The starting design is a 114-residue nanobody (VHH) set against a sulfurtransferase TusA family protein from a Deltaproteobacteria bacterium. All structures here are modelled, and every effect on binding is a judgment computed from the predicted interface, not a measurement.

Target sequence: MSNSSPSSLPPTSWSPGDESLDLTGETCPFTFVRTRIALEALPIGGVLRVIVDHEPAVRNIPRSAREWGQEVLAVTVLAEQRWAIDLVRLVR

Starting nanobody: DVQLQESGGGLVQAGGSLRLSCAASGSLSSFKLVGWWRQAPGKEREFVARIKSDGSIKLADSVKGRFTISIDSAENTLALQMNRLKPEDTAVYYCFAARLSGYWGQGTQVTVSS

Predicted structure:
């Protein structure tokens, strides 16, 4: 929310802790559909953390996000069958 | 909290070159992604180039073959070498870095005259 730049610039920082999406219990393709909706709600430069427990989503979300023009910052194993996928919105 | 500051912008004739630099208050190696975006008047901010922590580089199709992105680890700066500049490259260029949060610089104006 805050910004340290002039008003004509987008916000200079974003907190991924406030922008997370829990998709545990979801399966493809709904994991990516919901990921896209959430990421589109962020301004360009915004970071979204997505939590999944569906293993195919760990490959499918990153692939689909890159095909869309966004980028994957990290994929982190949180626990057995639980991952965090950190995405950044780079384009509209 | 990270601060990014761009420099190297200015006025240049078409066909010319400029080198942009971005200094960071924290180590650039600590980010998962660093790069450059630009925004022309009346247009949305658009991707130019980025480097990921694994060293992979991506450039927008509109700048491939003309722009080069690099990191100077010794100076802790991100650079954008812009060659064969066109009037269409006129924009404010923003440095961007991300790890758990995304951070933008204040921007530097690049103006390419015909």
């Amino acid at each position: 929310m805050s910004n340290s730049s002039p008003s004509s610039l987008p916000p200079t920082s974003w907190s991924p802790g406030d922008e997370s999406l829990d998709l545990t219990g979801e399966t493809c393709p709904f994991t990516f559909v919901r990921t896209r909706i959430a990421l589109e709600a962020l301004p360009i430069g915004g970071v979204l953390r997505v939590i999944v427990d569906h293993e195919p989503a760990v490959r499918n979300i990153p692939r689909s996000a890159r095909e869309w023009g966004q980028e994957v910052l990290a994929v982190t194993v949180l626990a057995e069958q639980r991952w965090a996928i950190d995405l950044v919105r780079l384009v509209r | 909290d990270v601060q990014l500051q761009e420099s190297g912008g200015g006025l240049v004739q078409a066909g010319g070159s400029l080198r942009l630099s971005c200094a960071a208050s924290g180590s650039l190696s600590s980010f998962k992604l660093v790069g450059w975006w630009r925004q022309a008047p009346g247009k949305e901010r658009e991707f130019v180039a980025r480097i990921k922590s694994d060293g992979s580089i991506k450039l927008a199709d509109s700048v491939k073959g003309r722009f080069t992105i690099s990191i100077d680890s010794a100076e802790n700066t991100l650079a954008l070498q812009m060659n064969r500049l066109k009037p269409e490259d006129t924009a404010v260029y923003y440095c961007f870095a991300a790890r758990l949060s995304g951070y933008w610089g204040q921007g530097t104006q690049v103006t390419v005259s015909s």

Residues are numbered sequentially along each chain, not by an antibody scheme. The nanobody's CDR1 and CDR2 lie against a target strand, with K32 and L33 on target L73 and both R50 and K52 forming salt bridges with target E71. CDR3 runs along the target's loop from S13 to P16 and also reaches target G45, L73 and V88. The framework takes part too: W37 rests on target L90, and W104 on target I44 and G45.

Each candidate is made from, and compared with, the best design so far, called the reference. Substitutions always belong to the nanobody.

## Candidate 1: L33I

Problem. L33, in CDR1, rests against target E71 and L73. True or false: L33I is predicted to impair recognition of the target?

Solution. True, and the starting design remains the reference. The variant has no reliable modelled pose, so contacts cannot explain the result. Since leucine and isoleucine are isomers, this position may be sensitive to exact shape.

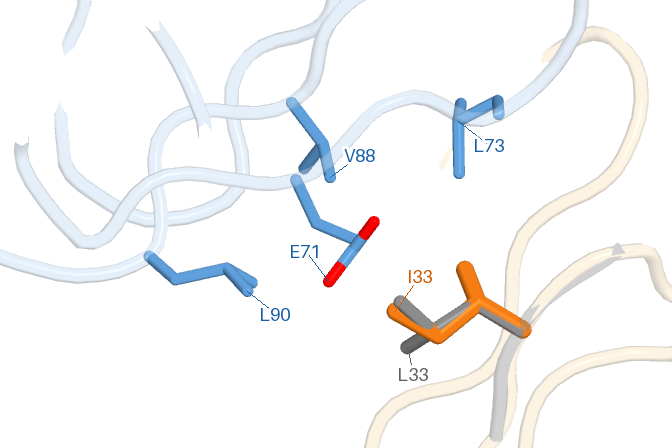
L33I laid onto the earlier design's pose near target E71, L73, V88 and L90, with the old side chain gray, the new one orange and target residues blue. Each close-up shows one of several predicted models, with close polar atoms joined by dashes; the text goes by what most predictions agree on, which may be fewer bonds.

## Candidate 2: L33V and L100F

Problem. L33 lies on target E71 and L73, and L100, in CDR3, on target P16. How should L33V with L100F rank in predicted binding?

Solution. Above the reference, so both substitutions are carried forward. The pose shifts: V33 grazes target L90, and F100 grazes target P16 and L73. Nanobody R50 loses its salt bridge, but nanobody F47 and F96 gain packing on target V91 and L90, respectively. That nonpolar contact may outweigh the lost charge pair, though neither substitution can be credited alone.

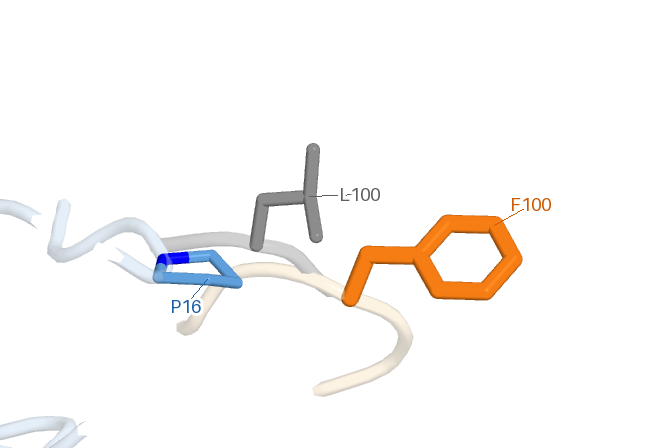
L100F beside target P16.

## Candidate 3: K32R and K52L

Problem. K32 touches target L73, while K52, in CDR2, forms a salt bridge with target E71. Both sit near the positive target R66. What happens to predicted binding with K32R and K52L?

Solution. It improves, and this pair joins the reference. R32 takes over the salt bridge, packs against target E71 and L73, and hydrogen-bonds to the backbone of target V72. L52 keeps nonpolar contact with E71. Together they plausibly satisfy the acid while placing less positive charge beside R66.

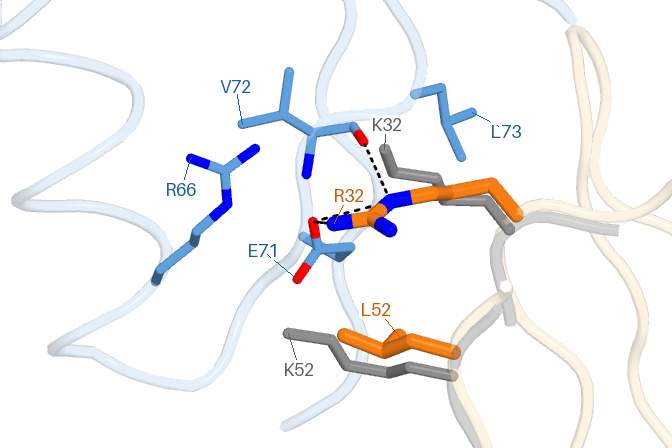
K32R and K52L with target R66, E71, V72 and L73.

## Candidate 4: G102S

Problem. G102, in CDR3, makes a backbone-to-backbone hydrogen bond with target W14. Is it true that G102S would impair recognition in the model?

Solution. No, predicted recognition improves, and S102 is kept. The W14 bond survives and a hydrogen bond to the backbone of target G45 appears, although nanobody F96 loses its packing on target V88. A small hydroxyl side chain suits an exposed backbone group, and the added bond likely explains the gain.

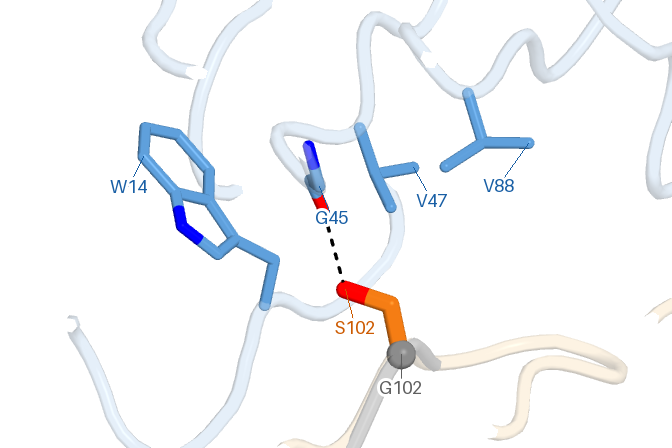
G102S with target W14, G45, V47 and V88.

## Candidate 5: R32D and F100M

Problem. R32 pairs with target E71, and F100 lightly touches target P16, V47, L73 and A74. Where should R32D with F100M rank in predicted binding?

Solution. Far below the reference. D32 only brushes target L73, and M100 makes glancing contacts around target P16. Replacing the partner of E71 with another acid is a likely cause, but methionine may contribute.

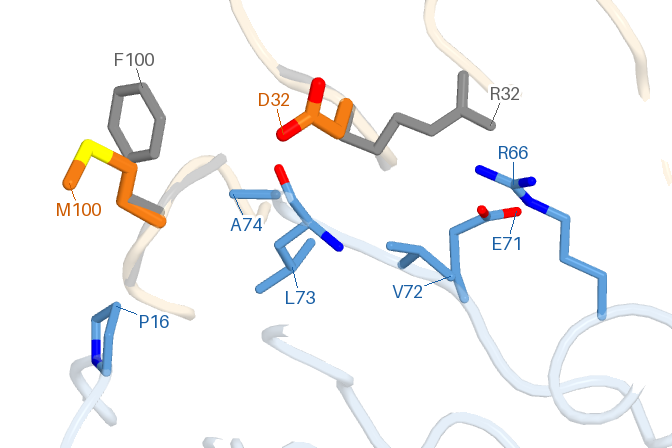
R32D and F100M with target P16, R66, E71 and L73.

## Candidate 6: F96Y and F100N

Problem. In CDR3, F96 sits against target G45 and L90, and F100 skims the nonpolar patch around target V47. What becomes of predicted binding with F96Y and F100N?

Solution. It gets much weaker, and no dependable pose emerges. Both substitutions bring polar groups to largely nonpolar surfaces, where they may give up water without finding hydrogen-bond partners.

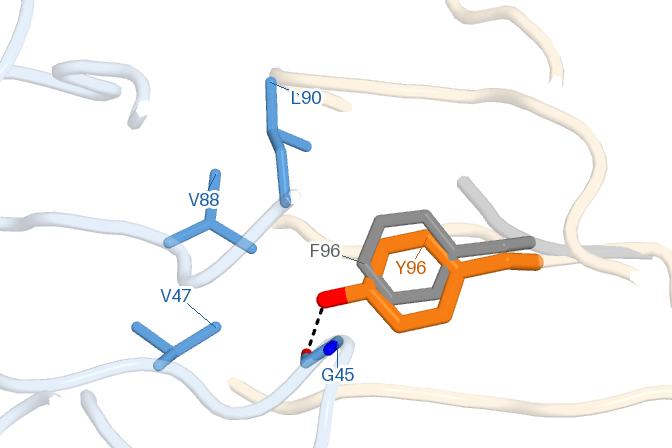
F96Y with target G45, V47, V88 and L90.

## Candidate 7: V33Y

Problem. In the current reference, V33 nestles against target E71 and L90. True or false: V33Y is expected to impair recognition?

Solution. True, and by a wide margin. The model cannot place this variant with confidence. A tyrosine ring is probably too large for a space that accommodates valine or leucine, although size cannot account for the isoleucine result.

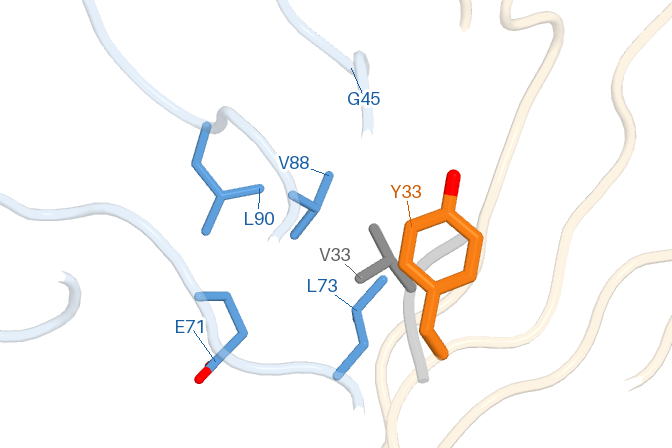
V33Y with target E71, L73, V88 and L90.

## Candidate 8: R99Y

Problem. R99, in CDR3, has only marginal contact with target L73. How should R99Y rank in predicted binding?

Solution. Below the reference. Y99 touches target L73 just as faintly, so the contacts do not explain the decline.

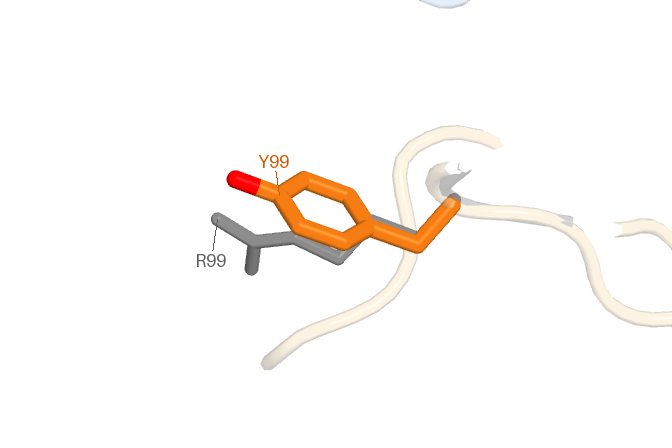
R99Y, with no target residue close enough to be drawn.

## Candidate 9: S101Y and S102Y

Problem. S101, in CDR3, touches and hydrogen-bonds to target S15, while S102 bonds to the backbones of target W14 and G45. What happens to predicted binding with S101Y and S102Y?

Solution. It falls sharply, leaving no trustworthy pose. These serines hold the loop close to the target, and adjacent aromatic rings probably cannot fit at that distance.

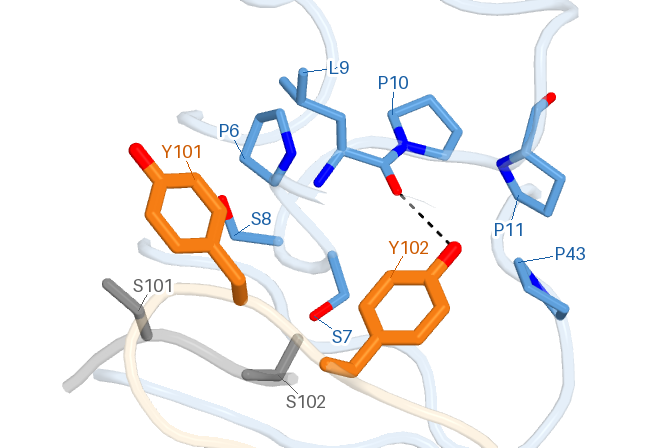
S101Y and S102Y with target residues P6 to P11 and P43.

## Candidate 10: R32F and S102T

Problem. R32 supplies the salt bridge to target E71, and S102 links to target W14 and G45. Would it be true to say that R32F with S102T impairs predicted recognition?

Solution. Yes, severely, and the binding pose is unresolved. Phenylalanine cannot pair with an acid, and threonine's extra methyl may crowd the target backbone. Either change could be responsible.

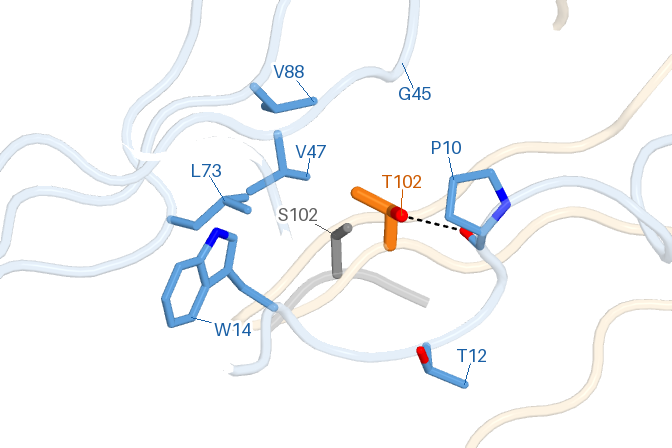
S102T with target W14, G45, V47 and V88.

## Candidate 11: R32A and V33A

Problem. R32 engages target E71 and L73, and its neighbor V33 engages target E71 and L90. Where does R32A with V33A rank in predicted binding?

Solution. Far below the reference, with no convincing pose. The alanines remove both a charge and nonpolar bulk, presumably leaving CDR1 little with which to hold the target strand.

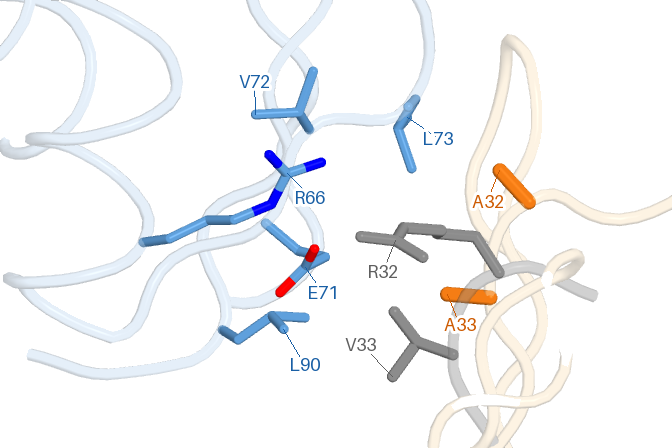
R32A and V33A with target R66, E71, L73 and L90.

## Candidate 12: R99P

Problem. R99 sits at the edge of the interface, just reaching target L73. What does R99P do to predicted binding?

Solution. It weakens it greatly. P99 still grazes target L73, but the pose moves: nanobody A98 comes off L73, and nanobody W104 loses a backbone hydrogen bond with target T12. Proline restricts the backbone and may distort CDR3, so even a residue with little contact can matter to its neighbors.

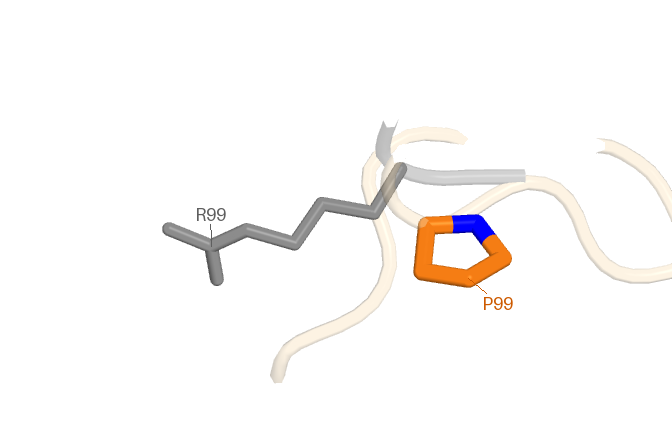
R99P, shown without target residues because none is near enough.

## Candidate 13: L52M and S102P

Problem. L52 leans on target E71, and S102 hydrogen-bonds to target W14 and G45. True or false: L52M with S102P is predicted to impair recognition?

Solution. True, and the loss is large, with no reliable pose. Proline has neither a backbone NH nor a hydroxyl, making it the likelier cause on chemical grounds, but L52M is not tested alone.

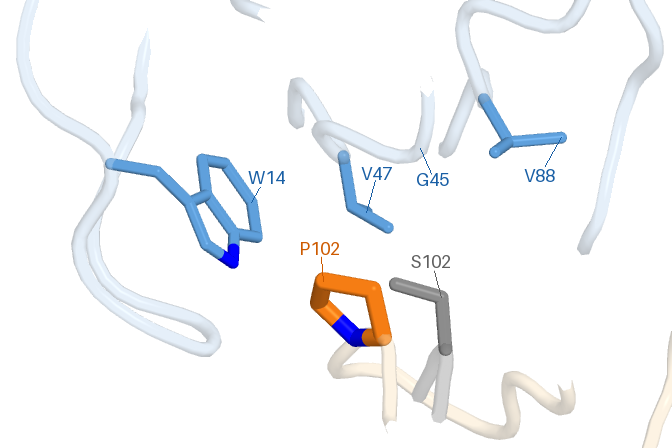
S102P with target W14, G45, V47 and V88.

## Candidate 14: F100I and S102Y

Problem. F100 brushes target P16, V47, L73 and A74, while S102 sits between target W14 and G45. How should F100I with S102Y rank in predicted binding?

Solution. Far below the reference, and the model settles on no firm pose. As in candidate 9, tyrosine may overfill position 102, though it is again accompanied by another substitution.

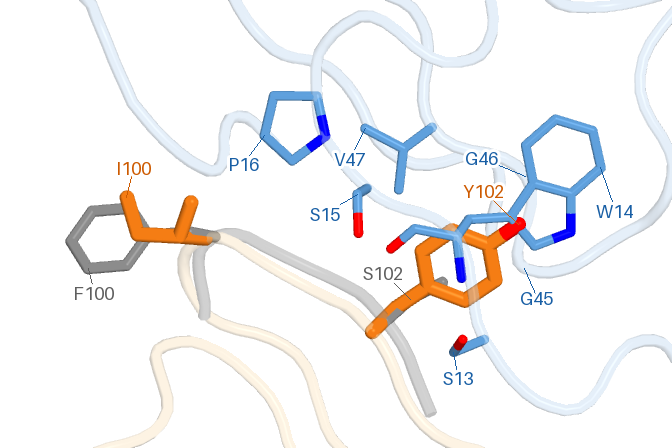
F100I and S102Y laid onto the earlier design's pose near target W14, P16, G45 and V47.

## Candidate 15: F100S and S102G

Problem. F100 lies loosely over the patch around target V47, and S102 bonds to target W14 and G45. What happens to predicted binding with F100S and S102G?

Solution. It gets much weaker. S100 keeps faint contacts with target P16, V47 and L73, while G102 makes neither hydrogen bond. Glycine did bond to W14 in earlier designs, so losing the bulky residue at 100 may also loosen the loop.

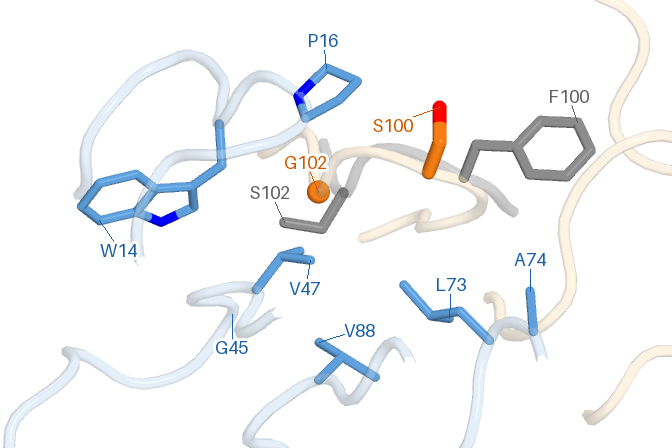
F100S and S102G with target W14, P16, G45, V47 and L73.

## Candidate 16: R32Q and S102R

Problem. R32 forms a charge pair with target E71, and S102 holds the backbones of target W14 and G45. Is it true that R32Q with S102R is expected to impair recognition?

Solution. Yes, greatly. Q32 hydrogen-bonds to target E71 without the charge. R102 keeps the G45 bond, packs on target V47 and forms a salt bridge with target D18. However, the pose shifts and the W14 bond disappears, while nanobody S101 leaves target S15 and nanobody Y103 leaves target S13. The new salt bridge apparently cannot repay these losses.

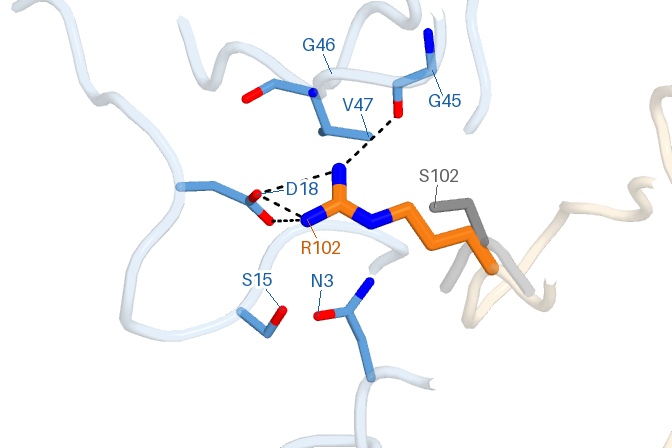
S102R with target S15, D18, G45 and V47, the old binder laid onto the new pose.

## Candidate 17: S101P

Problem. S101 rests on target S15 and hydrogen-bonds to it. Where should S101P rank in predicted binding?

Solution. Below the reference. In a shifted pose, P101 only skims target D18 and V47. Nanobody F96 gains packing on target V88, and nanobody F100 on target V47 and R49. But nanobody S102 and W104 lose their backbone bonds to target W14 and T12, and nanobody Y103 leaves target S13. Pairing with this loop seems worth more than the added packing.

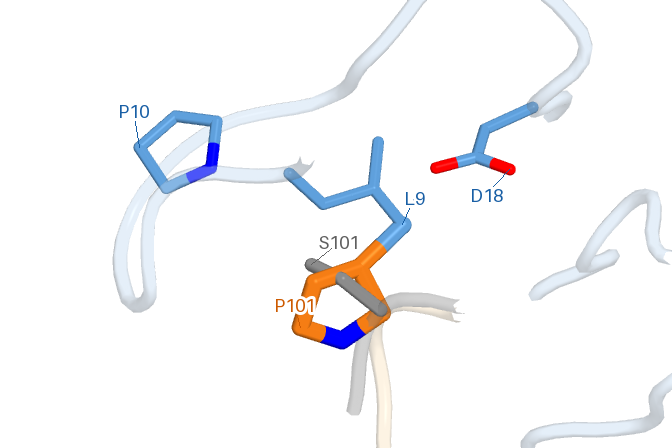
S101P with target L9, P10 and D18, the old binder laid onto the new pose.

## Candidate 18: R32K and F96L

Problem. R32 contacts target E71 and L73 near target R66, and F96 covers target G45 and L90. What happens to predicted binding with R32K and F96L?

Solution. It improves, and both substitutions enter the reference. K32 preserves the salt bridge and packing, while L96 only grazes target G45. The contacts offer no clear reason for the gain. A smaller residue at 96 might let the surfaces settle together, but its effect is not isolated.

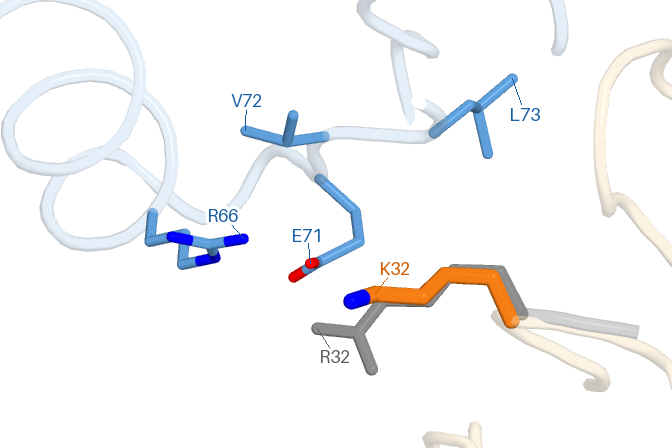
R32K with target R66, E71, V72 and L73.

## Candidate 19: S101N

Problem. S101 still touches and hydrogen-bonds to target S15. True or false: S101N is predicted to impair recognition?

Solution. True, so serine stays. N101 lies against target W14 and S15 but makes no hydrogen bond to S15. Its longer side chain probably puts the polar group in the wrong place.

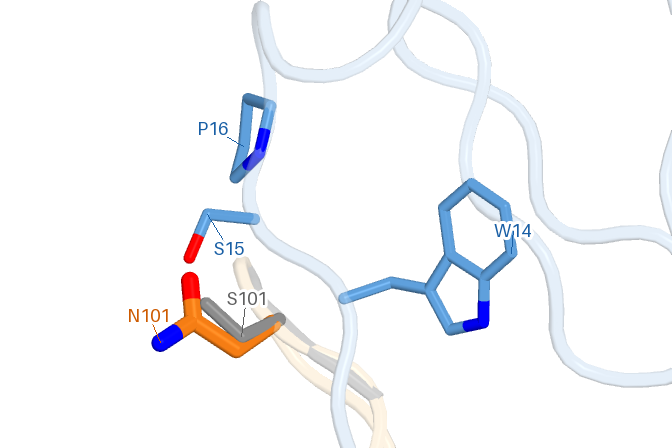
S101N with target W14, S15 and P16.

## What the target favors

The best design overall is candidate 18, which has a confidently modelled interface and far better predicted binding than the start. It carries L33V, K52L, F96L, L100F and G102S, with position 32 back to lysine.

Final nanobody: DVQLQESGGGLVQAGGSLRLSCAASGSLSSFKVVGWWRQAPGKEREFVARILSDGSIKLADSVKGRFTISIDSAENTLALQMNRLKPEDTAVYYCLAARFSSYWGQGTQVTVSS

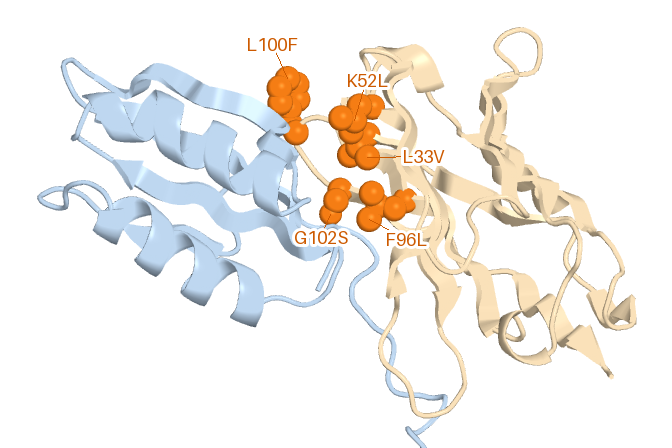
The final complex, with the target pale blue, the nanobody pale orange and the side chains that differ from the start as orange spheres.

The predictions favor a CDR3 that follows the target's loop from T12 to S15. Serine is preferred at 101, for its hydrogen bond to target S15, and at 102, where it links target W14 and G45. Nanobody Y103 and W104 continue the pairing along target S13 and T12.

At target E71, the favored arrangement is lysine or arginine at 32, with neutral leucine at 52 limiting the positive charge near target R66. Valine at 33, leucine at 96 and phenylalanine at 100 complete the best combination, though each arrived with a second substitution. The framework also carries the interface, with W37 on target I44 and L90, F47 on target V91, and E46 paired with target R92.

The predictions argue against isoleucine or tyrosine at 33, proline or tyrosine at 99, and proline or asparagine at 101. With less certainty, because the evidence comes from paired substitutions, they also disfavor losing the positive charge at 32, placing polar residues at 96 or 100, and putting anything larger than serine at 102.